Nanobody variants against the sulfur carrier ThiS

A glutamate set among the valines of a beta sheet marked this binding site on the thiamine biosynthesis protein ThiS from Gemmatimonadota. The site also took in neighbouring loops and a glycine-rich tail. The binder was a nanobody (VHH), numbered here sequentially along its chain. All structures and binding changes were computed predictions, and none was measured.

Target sequence: MGLGRSGGGGPEDPGGVTEAMKDETIDITVNGKQRAVPRDASLLELLQSLELDPRAVVVEHNRAIVRRPALGRVKVAAGDAVELVHFVGGG

Starting nanobody: EVQLLESGGGEVQPGGSLRLSCAASGFTFSLSFMSWYRQAPGKQREWVSVISSGGSTIYAESVKGRFTISRDNAKNTLYLQMSSLRAEDTAVYYCARLPLIQDPNEPPSWGQGTLVTVKP

Here is the predicted structure of the unmutated complex.
Amino acid sequence: MGLGRSGGGGPEDPGGVTEAMKDETIDITVNGKQRAVPRDASLLELLQSLELDPRAVVVEHNRAIVRRPALGRVKVAAGDAVELVHFVGGG
Amino acid sequence: EVQLLESGGGEVQPGGSLRLSCAASGFTFSLSFMSWYRQAPGKQREWVSVISSGGSTIYAESVKGRFTISRDNAKNTLYLQMSSLRAEDTAVYYCARLPLIQDPNEPPSWGQGTLVTVKP
């Protein structure tokens, strides 16, 4: 019996802005700390969001160095590990 | 605190080989990016090679194919194997630890250097 379907409204509760923003982000680790970044972000976009000059950093993504020309082509995924270090360049 | 001590420099003839070592202490070596730099007389210090904590390596174009950077995390030691040496490789070679971005308590660290002279 308990078939009170006519009283069941649709999904009345979900749809908060917070939940929509959560579906648009993923969690990665940057220098050992968790960080939320936009889904499908590139390593270059990550550096831009941190206001870092790509010429002044060395990027390791999942234990492999990613060279500067490739930063825009490598996308991060949930659970990825990124290490960023200062590149002390010469003249 | 952080200590880097280079050794293995000396005089060598063109075409010769040398292996440099850098003994490290005062930090977690296995988690650090390590690098070699060099400074020729009258010139600015220039980058030679980087090895990541994960073992990935990159080289300056002028040494690629002739130099090999490596690390032994059990001995806290960084190496630079230099082969096919040329007069232009004459320089003081420095070991360096590259600091993490935005860590105010980890400034760049350098050793005192070891001199490599390639005789003409």

Each variant was built on and compared with the template, meaning the best design up to that point, initially the starting nanobody.

The first replacement, S56I, changed a CDR2 serine that lay against target Ala64 and Ile65 and hydrogen bonded to the Ile65 backbone. The model said it greatly weakened the interface. No reliable binding arrangement emerged, but isoleucine has no hydroxyl for that bond and may also have been too bulky.

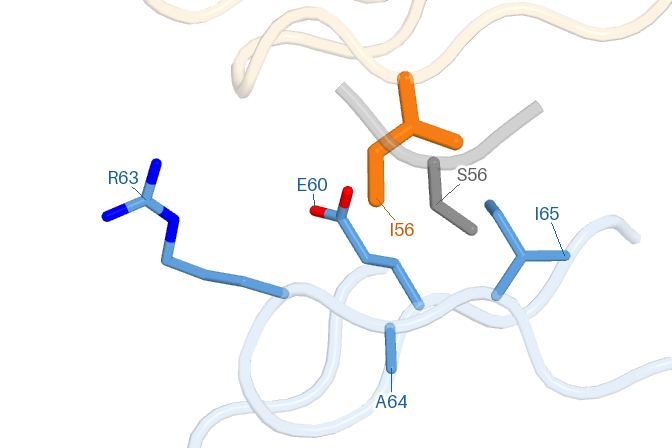
S56I, with the old side chain in gray, the new one in orange and target Glu60, Arg63, Ala64 and Ile65 in blue. These views use one predicted model apiece and draw its polar contacts as dashes; the text follows the consensus of the predictions, so the two can differ.

F33K+S53R replaced Phe33 in CDR1, which covered target Val58, Glu60, Glu83 and Val85, and Ser53 in CDR2, which only grazed Glu60. Introducing the pair sharply lowered predicted affinity and left the pose uncertain. Positive charges might seem to suit the glutamates, but they probably could not make up for a ring covering the valines.

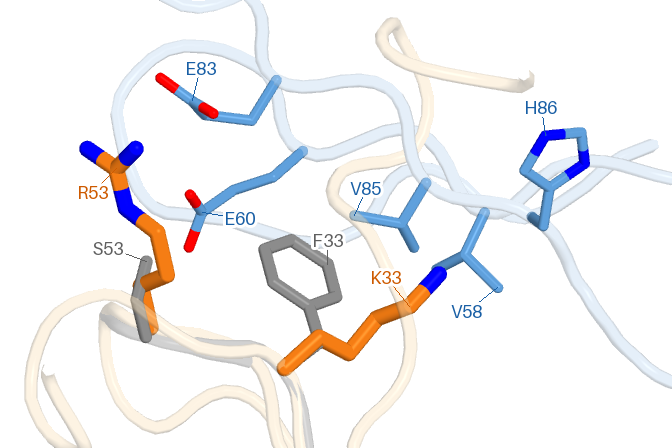
F33K+S53R laid onto the template's pose, near target Val58, Glu60, Glu83 and Val85.

I58H altered a CDR2 isoleucine that rested on target Ile65 and Arg67. This variant's computed affinity was lower than the template's. Its contacts could not be assigned with confidence, though a polar ring is plausibly a poorer partner for Ile65 than an aliphatic side chain.

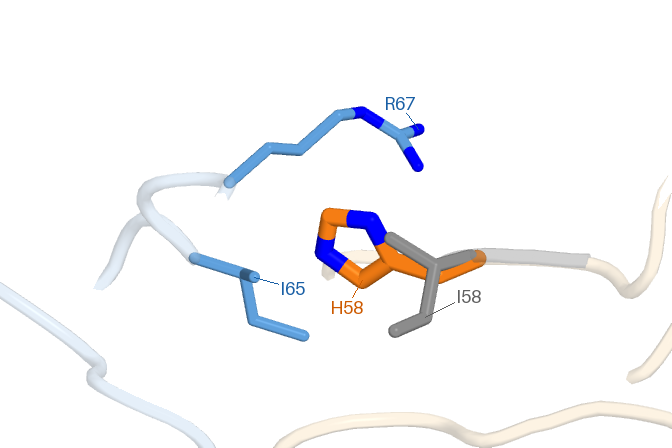
I58H laid onto the template's pose, beside target Ile65 and Arg67.

L98N changed a CDR3 leucine that touched target Val85 and Val88. According to the model, it weakened the interface. The variant had no dependable pose, and the likely cost was placing an amide against valine side chains, which offer it no hydrogen bonds.

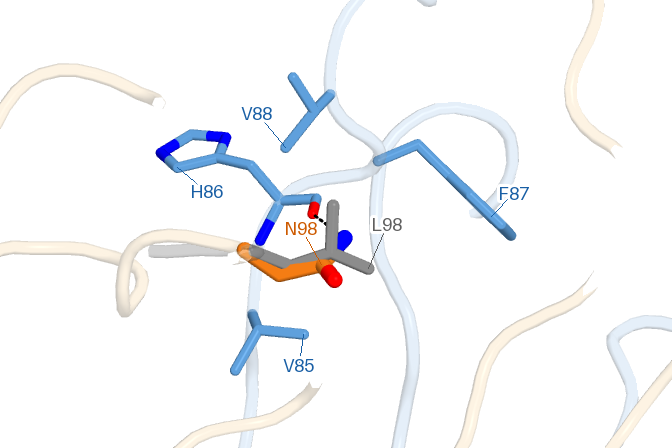
L98N with target Val85, His86, Phe87 and Val88.

L98I exchanged the same leucine, next to target Val85 and Val88, for its isomer. Introducing it lowered predicted affinity by a large margin, again without a settled pose. Hydrophobicity alone was apparently not enough. Leucine and asparagine both branch further from the backbone than isoleucine does, so shape may have mattered even more than polarity.

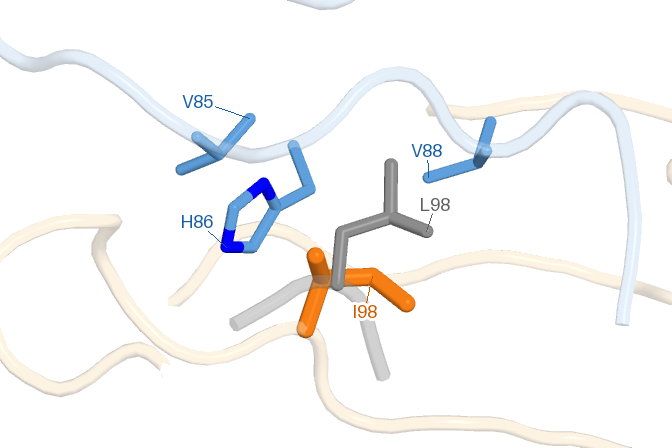
L98I with target Val85, His86 and Val88.

F33L+S56R replaced both the ring lying over the target's sheet and the serine bonded to the backbone of target Ile65. The variant's expected affinity was far below the template's. The model could not place it reliably, and either reduced coverage at position 33 or crowding at position 56 could have been responsible.

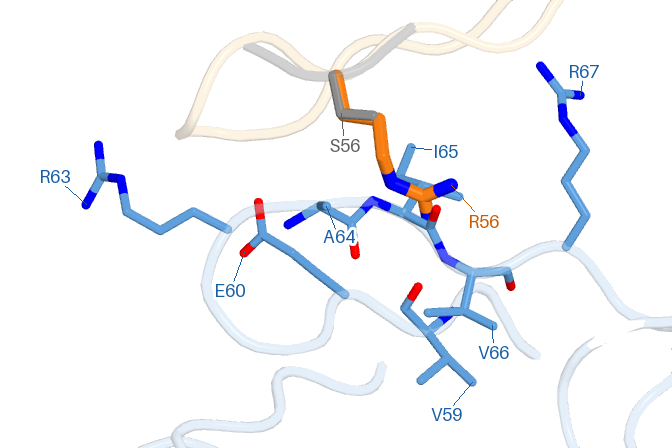
S56R laid onto the template's pose, near target Glu60 and the stretch from Arg63 to Arg67.

G54S+L100M changed Gly54 in CDR2, whose backbone hydrogen bonded to target Glu60, and Leu100 in CDR3, which brushed target Asn31 and the strand from Glu83 to His86. The model said the pair greatly strengthened the interface, and this variant became the template. Ser54 hydrogen bonded to Glu60 and also reached target Arg63, while Met100 settled against Asn31. Further away, the nanobody's Gln44 met target Gly91. A small polar residue and a flexible one may each have fitted the rim of the site more closely, but neither was tested alone.

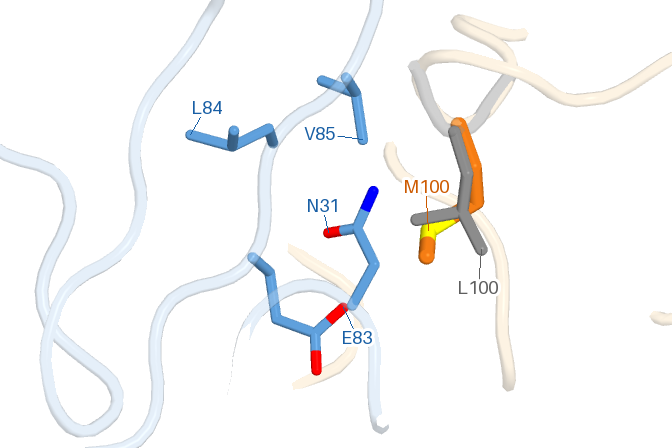
L100M with target Asn31, Glu83, Leu84 and Val85.

P107K replaced a CDR3 proline that had no consistent contact with the target. Introducing it raised predicted affinity, and it was carried forward. Lys107 made no lasting contact either, but the backbone of the nanobody's Ile101 gained a hydrogen bond to target Asn31. The effect was probably indirect, perhaps because removing a rigid proline let the loop adjust.

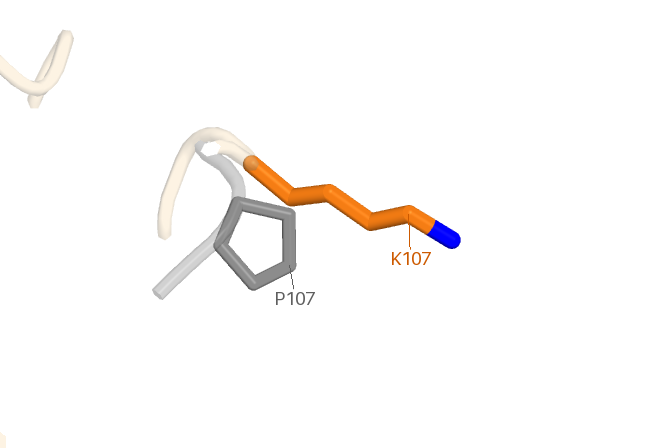
P107K, with no target residue near enough to be drawn.

S56R was next made alone, at the serine that touched target Ala64 and bonded to the Ile65 backbone. Modelled affinity was far lower than the template's, and no trustworthy pose was found. Taken with S56I, this suggested that the position needed a small hydrogen-bonding residue and tolerated bulk poorly, whether charged or hydrophobic.

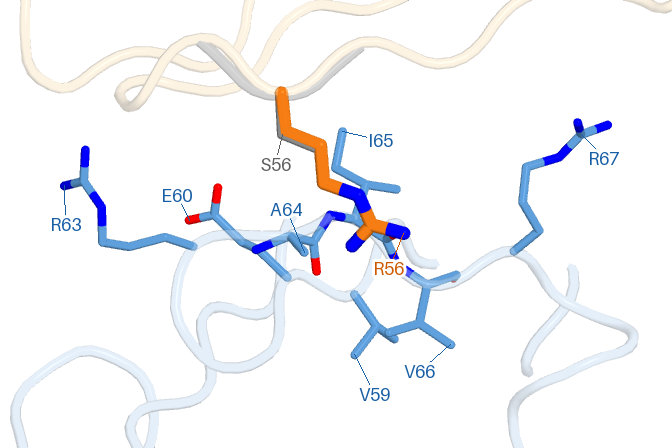
S56R laid onto the template's pose, with target residues including Arg63, Ala64, Ile65 and Arg67.

F33H+P99A changed the phenylalanine on the target's sheet and Pro99 in CDR3, which leaned on target His86 and shared a backbone hydrogen bond with it. The model indicated a much weaker interface. Ala99 kept both interactions, whereas His33 retained only target Val85, losing Val58, Glu60 and Glu83. The nanobody's Pro108 also left target Val88. These contacts pointed to position 33 as the likelier cause, without isolating it.

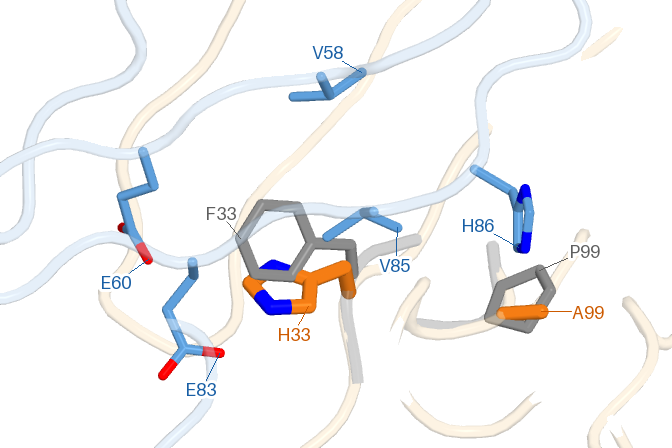
F33H+P99A with target Val58, Glu60, Glu83, Val85 and His86.

F33L+I101L combined a replacement of the same phenylalanine with one in CDR3. There Ile101 nestled against target Leu52, Leu84, Val85 and His86, with its backbone bonded to Asn31 and Leu84. Introducing the two leucines steeply lowered predicted affinity and left the binding geometry unresolved. Both positions stayed hydrophobic, so a poorer fit in shape at one or both was the likely reason.

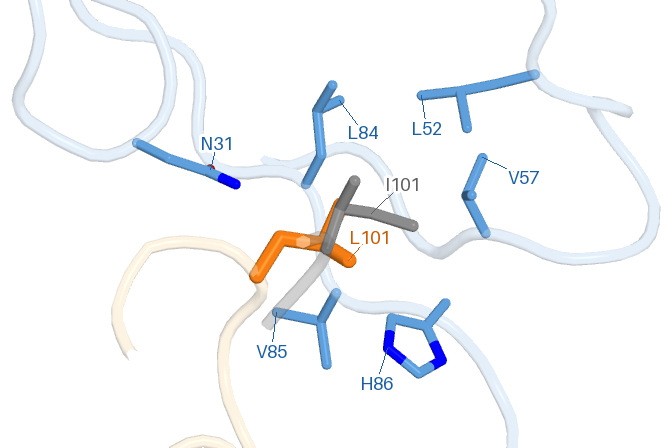
I101L with target Asn31, Leu52, Val57, Leu84, Val85 and His86.

Y59W+P99S altered Tyr59 in CDR2, which only skimmed target Arg67, and the proline beside target His86. Computed affinity was about the same as that of the template, which was retained. Trp59 lay against Arg67, and the nanobody's Lys64 was no longer close to that like charge. Ser99 kept the backbone bond to His86 but gave up the packing. Small gains and losses may have cancelled, or neither side chain mattered much.

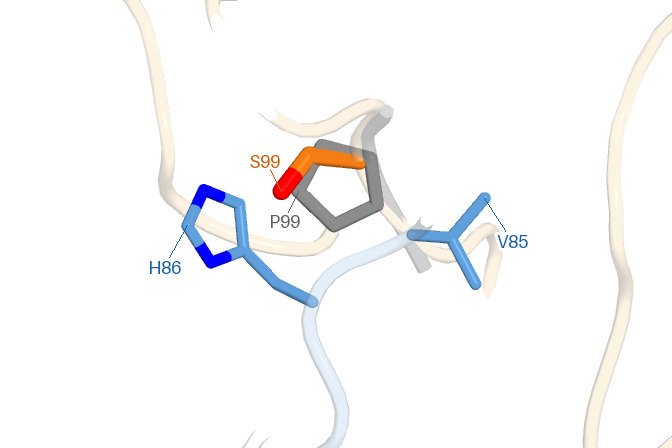
P99S with target Val85 and His86.

I58Y+E106S replaced the isoleucine on target Ile65 and Arg67, along with Glu106 in CDR3, which touched target His86. The model said this greatly weakened the interface. Both new residues kept those partners, but the nanobody's Ser52 lost contact with Ile65, and its Ser56 with target Ala64. The larger ring may have propped CDR2 away from the target loop.

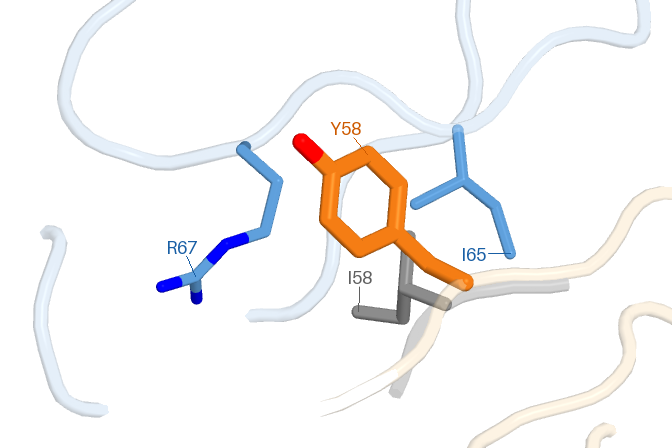
I58Y with target Ile65 and Arg67.

I58F changed only that isoleucine, again beside target Ile65 and Arg67. Introducing it lowered predicted affinity severely. Phe58 kept both partners, yet the same Ser52 and Ser56 contacts disappeared. It was not enough that the nanobody's Trp110 gained contact with target Val88 and its Lys64 moved clear of Arg67. Histidine, tyrosine and phenylalanine had now all appeared at position 58 in poorer variants, suggesting that a ring fitted badly whatever its polarity.

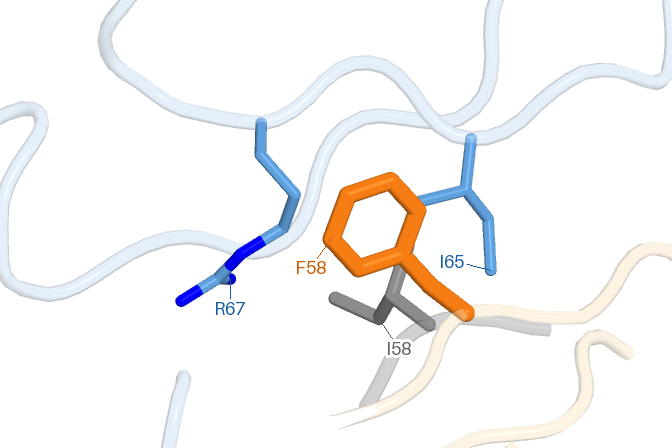
I58F with target Ile65 and Arg67.

V50L+E106T changed Val50 in CDR2, which scarcely reached target Val58, Ile65 and Phe87, and the glutamate against target His86. The variant's expected affinity was higher, and it became the template. Leu50 made firm contact with Val58 and Phe87, and Thr106 stayed on His86. The nanobody's Gln102 now touched and hydrogen bonded to target Asn31, while its Ile101 traded a backbone bond to Asn31 for one to His86. Its Ser56 lost contact with target Ala64. The longer leucine plausibly filled a hydrophobic gap, although the shifts in CDR3 could equally have contributed.

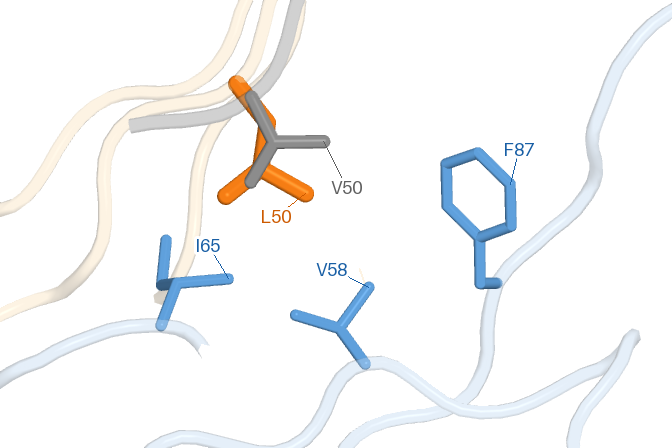
V50L with target Val58, Ile65 and Phe87.

F33D+Y59H replaced the phenylalanine over target Val58, Glu60, Glu83 and Val85, and the tyrosine at the edge of target Arg67. The model reported a far weaker interface and gave no reliable pose. Aspartate probably both uncovered the valines and repelled the glutamates, though a contribution from His59 could not be excluded.

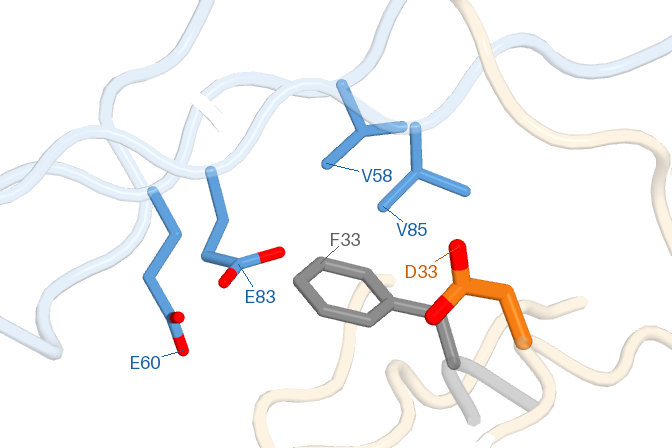
F33D with target Val58, Glu60, Glu83 and Val85.

The best design overall carried V50L+G54S+L100M+E106T+P107K, and its confidently predicted interface ranked far above that of the starting nanobody.

Final nanobody: EVQLLESGGGEVQPGGSLRLSCAASGFTFSLSFMSWYRQAPGKQREWVSLISSSGSTIYAESVKGRFTISRDNAKNTLYLQMSSLRAEDTAVYYCARLPMIQDPNTKPSWGQGTLVTVKP

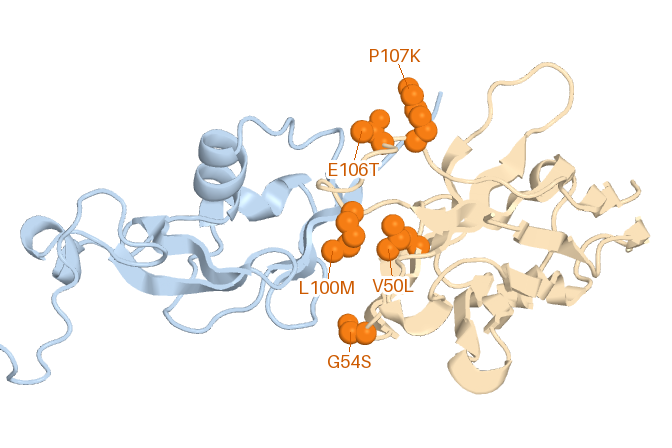
The whole final complex, with the target in pale blue, the nanobody in pale orange and the side chains that differ from the start as orange spheres.

The predictions favored a binder that covered the target's sheet with closely fitted hydrophobic side chains. Phe33 lay over target Val58 and Val85, Leu50 against Val58 and Phe87, and Ile101 against Leu52, Val57 and the strand from Leu84 to His86. The CDR3 backbone at positions 99 and 101 hydrogen bonded to that strand, while framework residues Tyr37, Gln44, Arg45 and Trp47 held the target's tail. Leucine was preferred at position 98 when tested, although it was not among the final design's contacts.

Around target Glu60 and Ile65, the predictions favored small hydrogen-bonding residues, namely serines at binder positions 52, 54 and 56, with an aliphatic isoleucine at 58. Met100 and Gln102 met target Asn31, and lysine was preferred to proline at 107. The replacements to avoid were bulk at 56, rings at 58, and asparagine or isoleucine at 98. Every variant lacking Phe33 also ranked far lower, although each carried a second replacement.